# Nanobody mutations against a gammaproteobacterial S4 domain protein

The target was an RNA-binding S4 domain-containing protein from Gammaproteobacteria.

Target sequence: MAQNTNVTITGEYIELNKLLKFESLVDSGGHAKQVIADGLVFVNGEVATQTRKKIINGDVVEFNGEYLRIHAN

Starting nanobody (VHH) sequence: QVQLQESGGGLVQPGGSLRLSCAASGSGLSIGLMGWYRQAPGKQRELVAAIEIDGSTQYADSVKGRFTISRDNAKNTVYLQMNSLKPEDTAVYYCTAFDLRTKELYWGQGTQVTVSS

In silico complex, binder last:
């Protein structure tokens, strides 16, 4: 069973750390930085290493069993 | 569509070992990241281990040195070797697979692992 949240962004991208905070998956920007540095966040099936990685339309972000599908208007 | 079939769970004494397997099947498979999550009663689901198609691995701190994830890309199968098992490892273990073509996430039905004397 897939567990998905669809996330709509209004610009061309959202930074990975801000996406995690916006979706309430982390408590703070510092917490986002920590989990990304620890290799716990995956983008399109690959570990993400950049705190401010640009996340765009069609990307899928995975953290802690939550999967976010990004859609741009 | 991807189907995941888990096996290898069961009851084991503390200090024991189990090996979990999970095979992905379906037509036109292009499987990227595979992994194992676990959920104990009353707790949030947590990542145990993940392995990318190139063999790169990530582990939760609580299992490092005791668990080893591996994969056979030709069979679209992921394994979790669990050694030195502790009662706190008791949980339902779920296999996951990321389909690169559709960007769909698939989950297995889960297999129970119980570590108890």
């Amino acid at each position: 069973m897939a567990q998905n949240t669809n996330v709509t962004i209004t610009g061309e991208y959202i930074e990975l750390n801000k996406l995690l905070k916006f979706e309430s998956l982390v408590d703070s920007g510092g917490h986002a930085k920590q989990v990304i540095a620890d290799g716990l966040v995956f983008v399109n099936g690959e570990v993400a290493t950049q705190t401010r990685k640009k996340i765009i339309n069609g990307d899928v972000v995975e953290f802690n069993g939550e999967y976010l599908r990004i859609h741009a208007n | 569509q991807v189907q995941l079939q888990e096996s290898g769970g069961g009851l084991v004494q503390p200090g024991g070992s189990l090996r979990l397997s999970c095979a992905a099947s379906g037509s036109g498979l292009s499987i990227g990241l595979m992994g194992w999550y676990r959920q104990a009663p009353g707790k949030q689901r947590e990542l145990v281990a993940a392995i990318e198609i190139d063999g790169s691995t990530q582990y939760a701190d609580s299992v490092k040195g005791r668990f080893t994830i591996s994969r056979d890309n030709a069979k679209n199968t992921v394994y979790l070797q669990m050694n030195s098992l502790k009662p706190e490892d008791t949980a339902v273990y779920y296999c996951t697979a990321f389909d690169l073509r559709t960007k769909e996430l698939y989950w297995g039905q889960g297999t129970q692992v119980t570590v108890s004397s």

All structures were computed, and every gain, loss or lack of effect was a prediction, not a measurement.

## Acidic residues in CDR2 and CDR3

The first mutant carried p.Glu52Asp in CDR2 (numbering is sequential along each chain). The binder's Glu52 had rested against target Glu46 and Val47 and hydrogen-bonded to the Val47 backbone. All told, the mutant was predicted to bind more weakly than the starting design, which remained the incumbent. Asp52 only grazed target Gly45 and Glu46. Being one methylene shorter, it probably lacked the reach to keep the bond in this background.

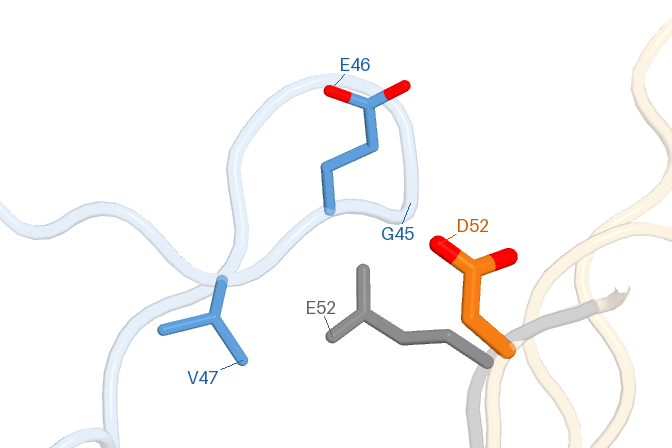
Close-up of p.Glu52Asp, with the old side chain in gray, the new one in orange and target Gly45, Glu46 and Val47 in blue. Dashes in these pictures mark polar contacts in a single prediction; some don't hold up in repeat predictions, and the text doesn't count them.

In CDR3, p.Glu104Asp shortened a side chain that formed a salt bridge with target Arg69. With this mutation, the modelled complex seemed more tightly bound, and the mutant became the incumbent. Asp104 kept the same bridge, so the contacts did not explain the gain, although a less flexible side chain may have cost less to hold in place.

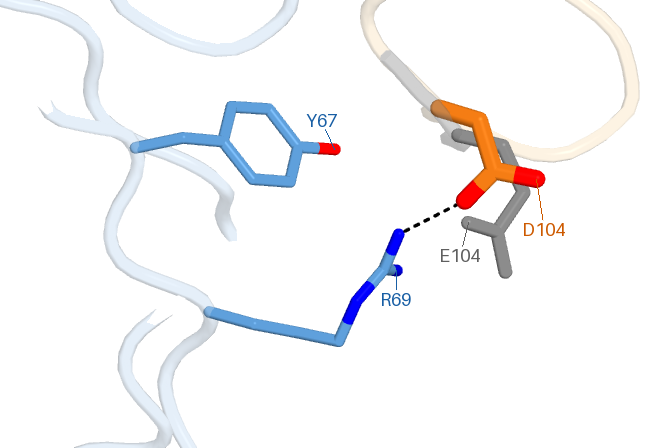
The p.Glu104Asp site beside target Tyr67 and Arg69.

Next, p.Glu52Asp was tried on the Asp104 background, where Glu52 only brushed target Gly45, Glu46 and Val47. What it did to predicted binding was weaken it, and it was dropped. Asp52 stayed near the first two residues but lost touch with Val47, again suggesting insufficient reach.

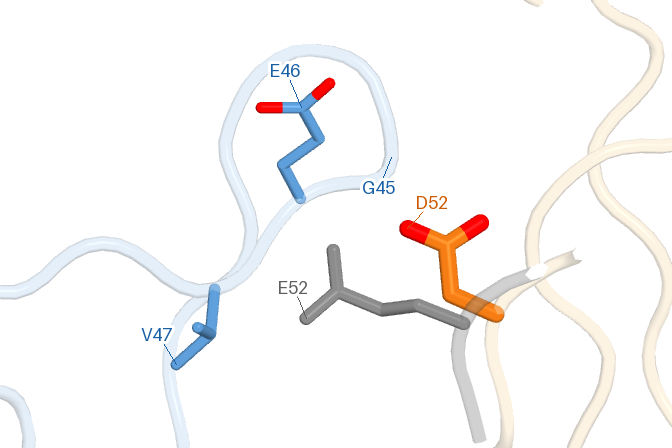
The p.Glu52Asp site with target Gly45, Glu46 and Val47.

## CDR3 and the surface around target Val60

The mutant p.Glu52Asp + p.Phe98Tyr + p.Asp104Ile altered that light CDR2 contact, a ring lying against target Asn44, Gly45 and Val60, and the salt bridge to target Arg69. Predicted affinity was greatly reduced, and the incumbent stood. No reliable binding pose emerged. Isoleucine cannot pair with arginine's charge, which plausibly contributed, but the three effects could not be separated.

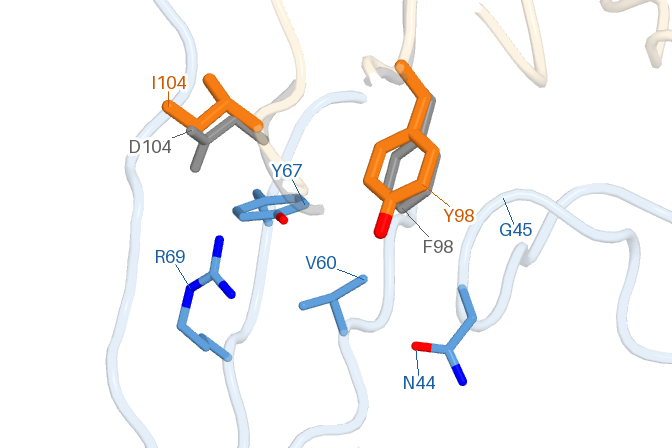
The mutations p.Phe98Tyr + p.Asp104Ile laid onto the earlier design's pose, with target Asn44, Gly45, Val60, Tyr67 and Arg69.

In p.Phe98Ala + p.Thr102Arg, the same ring was replaced along with a threonine that had skimmed target Arg69. Overall, this mutant was predicted to bind far more weakly and was set aside. It could not be placed on the target with confidence. Removing the ring may have left a cavity, and Arg102 may have repelled the target's arginine.

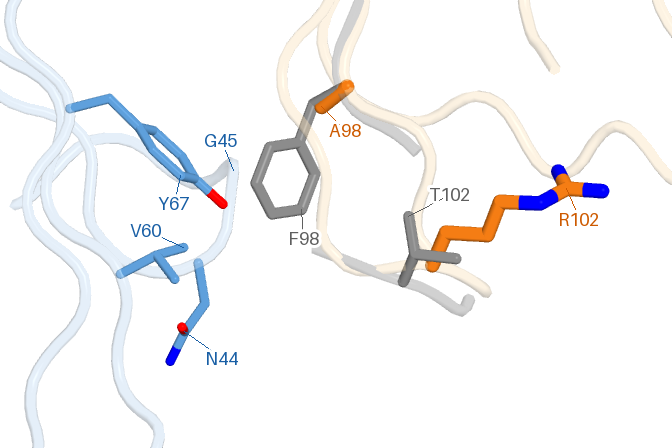
The mutations p.Phe98Ala + p.Thr102Arg overlaid on the earlier pose, with target Asn44, Gly45, Val60 and Tyr67.

The combination p.Gln58Leu + p.Phe98Gln + p.Leu105Tyr changed the ring and two other packing residues: Gln58 had touched target Phe42 and Val47, and Leu105 target Glu62 and Tyr67. The computed complex seemed much more loosely bound, and nothing was kept. Its pose was too uncertain to read contacts from. A polar glutamine in place of the hydrophobic ring was one possible cause.

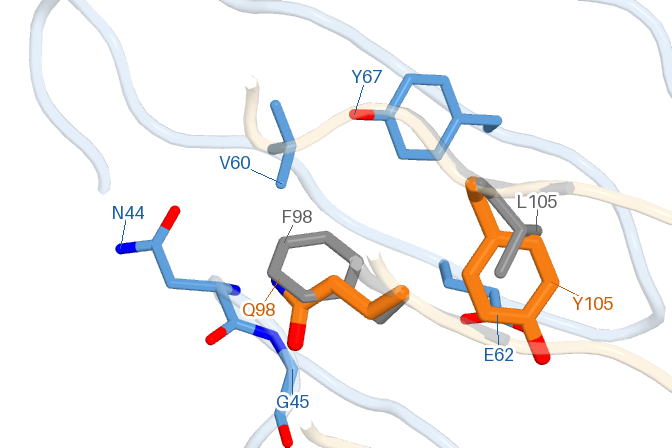
The mutations p.Phe98Gln + p.Leu105Tyr superimposed on the earlier pose, with target Asn44, Gly45, Val60, Glu62 and Tyr67.

Alone, p.Phe98Tyr added a hydroxyl to the ring facing target Asn44, Gly45 and Val60. Its effect was to weaken predicted binding, so Phe98 stayed. Tyr98 kept those neighbours and also reached target Tyr67, so the loss was not one of contact. The site may have been poorly suited to burying a polar group.

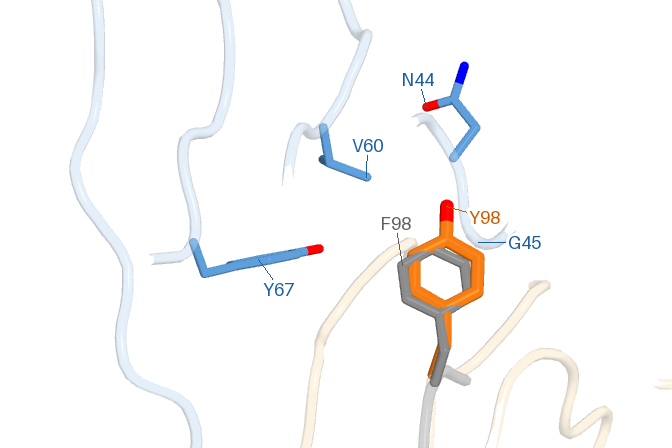
The p.Phe98Tyr site among target Asn44, Gly45, Val60 and Tyr67.

## The patch around target Phe42

In CDR1, p.Leu33Arg replaced a leucine seated against target Phe42 and Gly45. Computed affinity after the mutation was reduced, and Leu33 was retained. Arg33 still met Phe42 and formed a salt bridge with target Glu62, but it left Gly45, while the binder's Gln58 lost target Val47. The new charge pair apparently did not repay the disturbed packing.

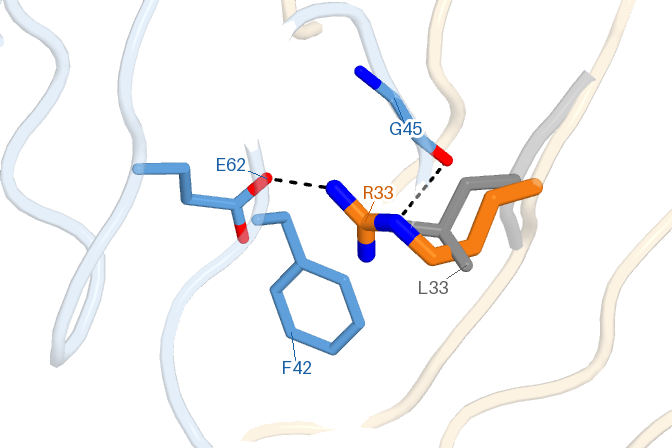
The p.Leu33Arg site with target Phe42, Gly45 and Glu62.

The mutation p.Ala50Ile enlarged a CDR2 residue that also lay against target Phe42. All told, the mutant was expected to bind far more weakly, and it was discarded. No dependable pose was found, perhaps because a space that fitted a methyl group could not take a branched side chain.

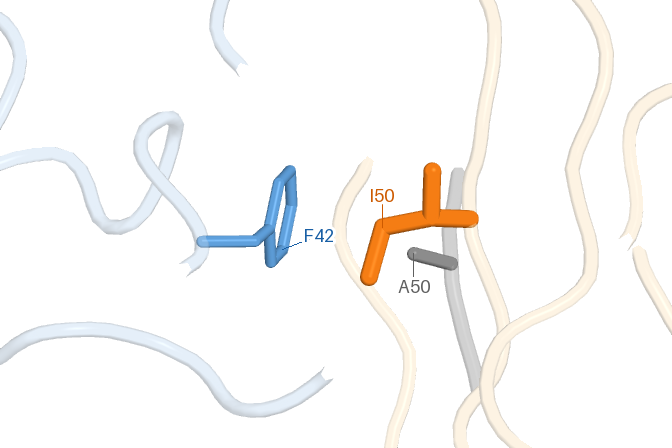
The p.Ala50Ile site next to target Phe42.

## CDR3 near target Tyr67

The mutant p.Glu52Asp + p.Thr102Asn + p.Leu105Val changed two residues in faint contact, Glu52 with target Gly45 to Val47 and Thr102 with target Arg69, plus the leucine on target Glu62 and Tyr67. The modelled complex seemed more loosely bound, leaving the incumbent in place. Asp52 lost Val47, Asn102 had no stable partner, and Val105 kept only Tyr67. The binder's Trp107 gained packing against that tyrosine, while its Lys103 lost a backbone hydrogen bond to it. Asp52 had already been unfavorable alone and may have explained part of the decline.

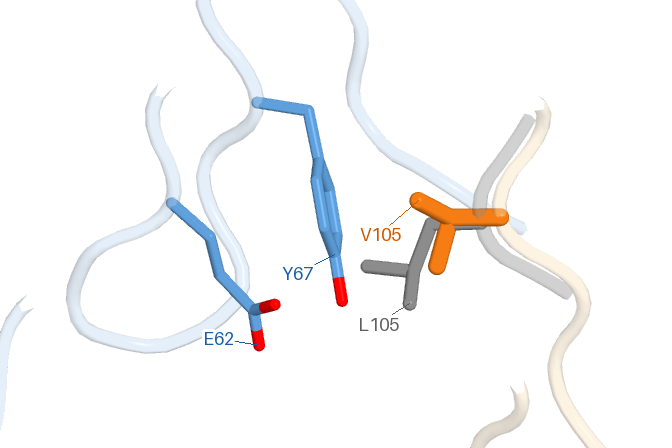
The p.Leu105Val site with target Glu62 and Tyr67.

In p.Ser56Asn + p.Leu105Gly, a CDR2 serine with no lasting target contact was changed together with the leucine on target Glu62 and Tyr67. What the pair did to predicted binding was strengthen it greatly, and both mutations entered the incumbent. Asn56 lightly touched target Val47, and the Gly105 backbone hydrogen-bonded to target Asn4 and the backbone of target Gln3.

The binder's framework also gained hydrogen bonds to the target backbone, from Tyr37 and Trp107 to Gly65 and from Arg45 to Asn64, although binder Lys103 lost its backbone bond to target Tyr67. Removing the leucine side chain may have let the two proteins settle closer, but neither mutation was tested alone.

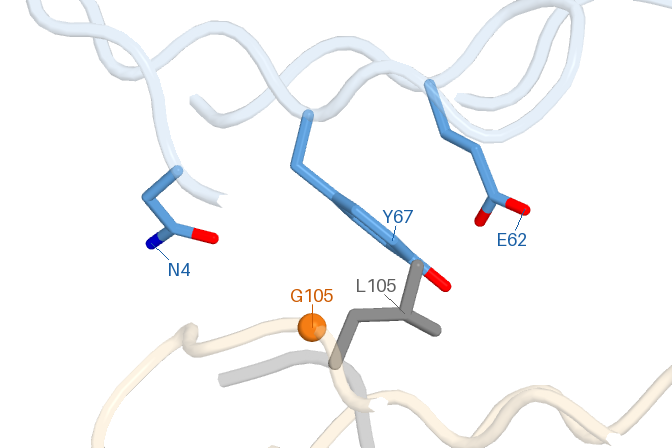
The p.Leu105Gly site with target Asn4, Glu62 and Tyr67.

## The CDR2 edge

The mutation p.Gln58Thr shortened a binder residue that leaned on target Phe42 and Val47. Predicted affinity afterwards was essentially unchanged, and the incumbent was kept. Thr58 held on to Phe42 alone, suggesting that this position's contact with Val47 contributed little.

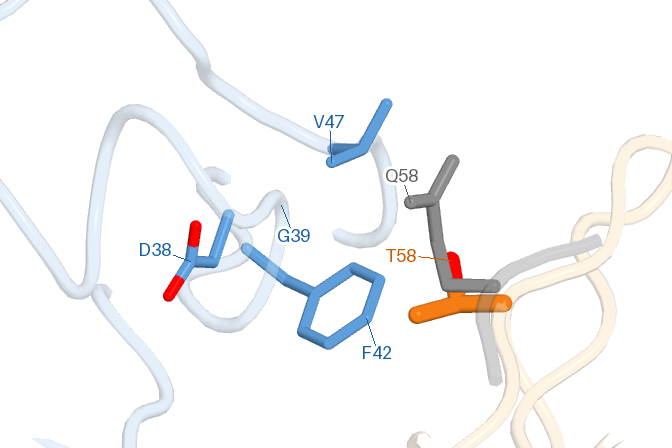
The p.Gln58Thr site with target Asp38, Gly39, Phe42 and Val47.

The mutation p.Ile53Ser replaced a residue that made no consistent contact with the target. On balance, the mutant was predicted to bind about as well as the incumbent and was not adopted. Ser53 found no partner either, which probably explained the indifference.

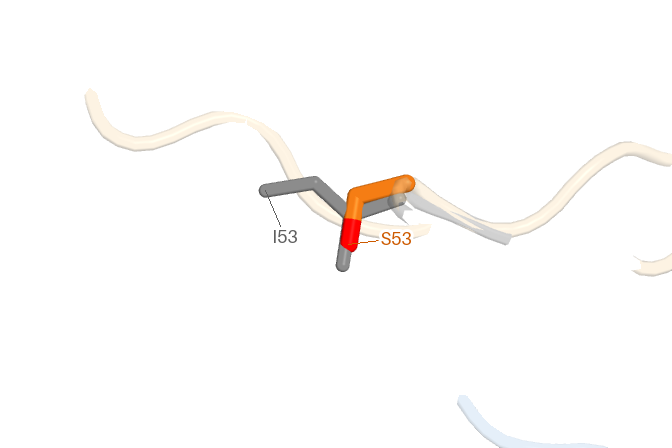
The p.Ile53Ser site, with no target residue near enough to draw.

The mutant p.Glu52Asp + p.Asp54Gly + p.Gln58Thr altered three CDR2 positions. Glu52 now bonded to the backbone of target Val47 and lay against the like-charged target Glu46, Asp54 had no steady partner, and Gln58 touched target Phe42 and Val47. With these mutations, the computed complex seemed more tightly bound, and all three were carried forward.

Asp52 kept the packing and the hydrogen bond without the close approach of negative charges. Gly54 stayed out of contact, while Thr58 moved onto target Gly39 and bonded to its backbone. Binder Leu33 gained a backbone-to-backbone bond with target Gly45, and Asn56 settled against target Val47. Binder Arg45 gained packing with target Met1 but lost a salt bridge to target Glu66, and Trp107 lost its bond to target Gly65. Since Asp52 alone had been unfavorable and Thr58 neutral, Gly54 or the previously adopted mutations may have let the loop sit differently.

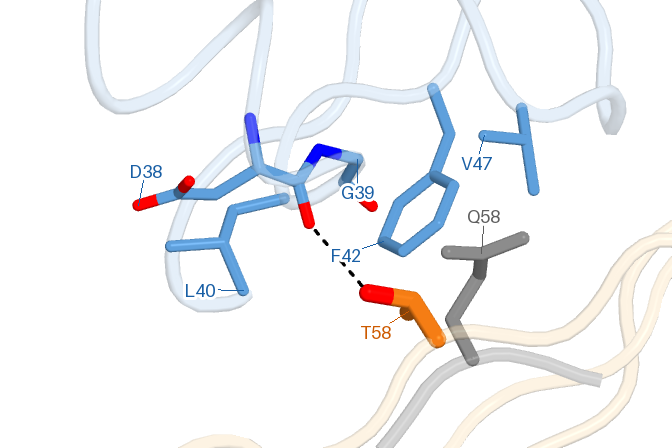
The p.Gln58Thr site with target Asp38, Gly39, Leu40, Phe42 and Val47.

## CDR1 and its neighbouring loops

The mutant p.Leu33Val + p.Lys103Tyr + p.Gly105Met spanned two loops. Leu33 had lain against target Phe42 and Gly45. Lys103 had touched target Val60 and bonded to the target's Gly58 backbone and, through its own backbone, to target Arg69. Gly105 by now only grazed target Ala2 and Tyr67. The combined effect was to weaken predicted binding sharply, and the incumbent stood.

Val33 kept the leucine's contacts, Tyr103 gained target Asn44 but lost the Gly58 bond, and Met105 rested on Tyr67. Binder Tyr37 and Trp107 lost packing with target Asn64 and Gly65, respectively. Bulk at position 105 may have pushed the framework away, though no mutation was isolated.

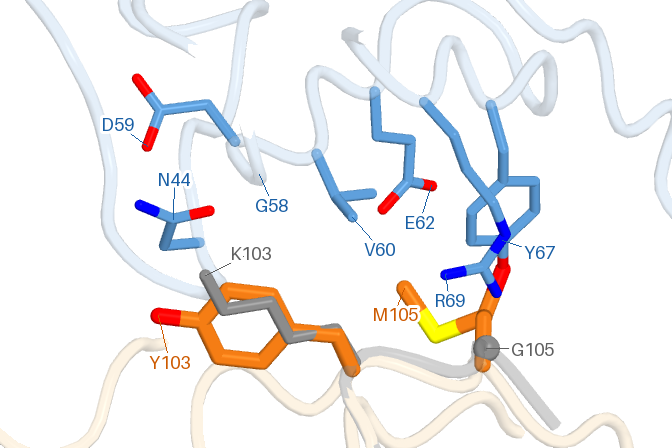
The mutations p.Lys103Tyr + p.Gly105Met with target Asn44, Gly58, Asp59, Val60, Glu62, Tyr67 and Arg69.

In p.Leu33Val + p.Thr58Asn, the leucine on target Phe42 and Gly45 changed along with the threonine bonded to target Gly39. Expected affinity was much reduced, and neither mutation was kept. Val33 again preserved the contacts, while Asn58 touched Gly39 without the hydrogen bond. Binder Asp52 lost target Glu46 and Val47, and binder Arg45 lost target Met1, although binder Leu47 gained target Leu40. Either mutation could have shifted CDR2 out of position.

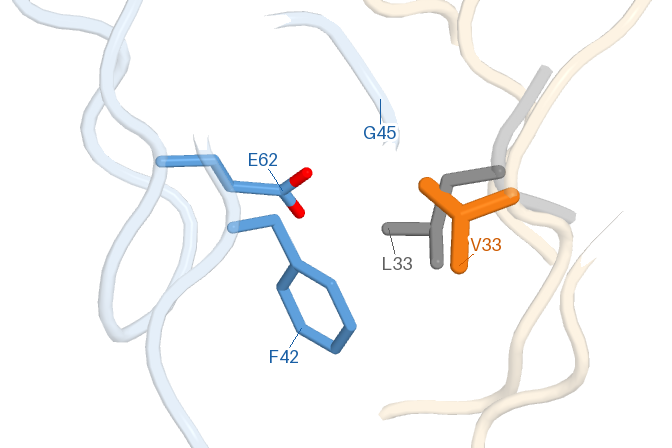
The p.Leu33Val site with target Phe42, Gly45 and Glu62.

The mutant p.Gly32Met + p.Asn56Ser + p.Gly105Gln replaced a glycine brushing target Gly45, the asparagine on target Val47, and the glycine skimming target Ala2 and Tyr67. All told, it was predicted to bind far more weakly and was dropped. Neither Met32 nor Ser56 held a target contact. Gln105 lay against Tyr67, which lost its hydrogen bond with binder Trp107. Lost packing at position 56 and crowding at 105 were both plausible causes.

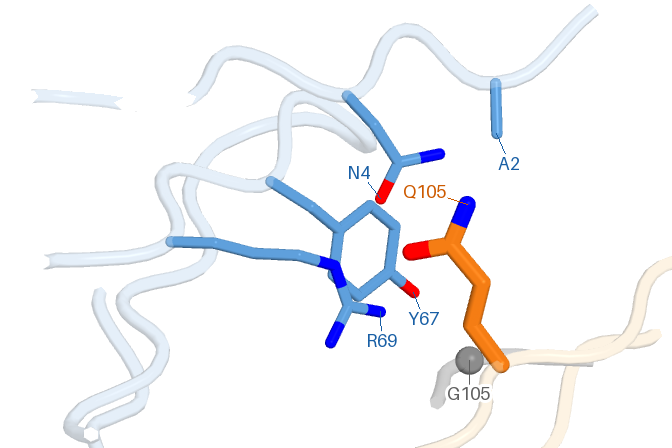
The p.Gly105Gln site with target Ala2, Asn4, Tyr67 and Arg69.

The mutation p.Leu33Met put another hydrophobic residue in place of the leucine on target Phe42 and Gly45. With it, the modelled complex seemed much more loosely bound, and Leu33 stayed. Met33 kept the packing and the backbone bond, but binder Asp52 and Asn56 lost their packing with target Glu46 and Val47, respectively. The longer, unbranched side chain may have displaced the adjacent CDR2.

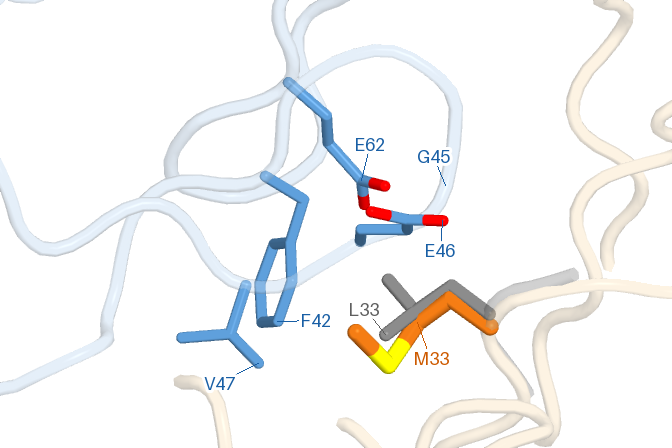
The p.Leu33Met site with target Phe42, Gly45, Glu46, Val47 and Glu62.

## The whole interface

The best design carried p.Glu52Asp + p.Asp54Gly + p.Ser56Asn + p.Gln58Thr + p.Glu104Asp + p.Leu105Gly. It was predicted to bind far more strongly than the starting nanobody, through a confidently modelled interface.

Final sequence: QVQLQESGGGLVQPGGSLRLSCAASGSGLSIGLMGWYRQAPGKQRELVAAIDIGGNTTYADSVKGRFTISRDNAKNTVYLQMNSLKPEDTAVYYCTAFDLRTKDGYWGQGTQVTVSS

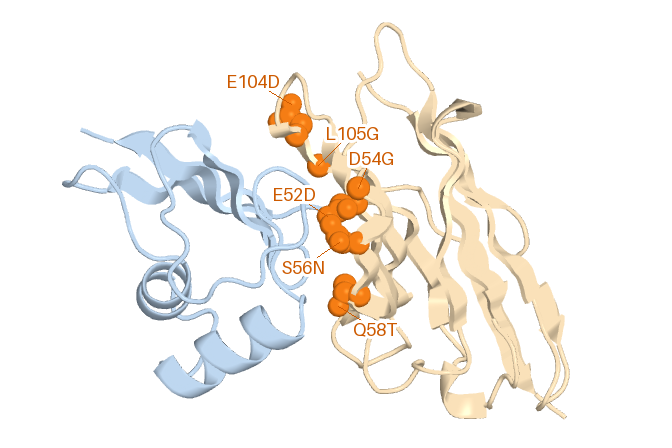
The whole final complex, with the target in pale blue, the binder in pale orange and side chains that differ from the start as orange spheres.

The predictions favored a closely fitted hydrophobic centre, with binder Leu33, Leu47 and a small Ala50 against target Phe42, and Phe98 against target Asn44, Gly45, Val60 and Tyr67. Around it they favored polar anchors: a short acid at 104 for target Arg69, and Lys103 reaching the target's Gly58 backbone. The unmutated framework residues Tyr37, Arg45 and Trp107 held the target's N-terminus and its Glu62 to Tyr67 stretch.

Other preferences emerged only in combination: Gly105 with Asn56, and then Asp52 with Gly54 and Thr58, which set short polar side chains against the target backbone at Val47 and Gly39. The predictions argued against replacing Leu33 or Phe98, even conservatively, and against a bulky residue at 50. Less certainly, because other mutations came along, they also disfavored removing the charge at 103 or 104 and restoring a long side chain at 105.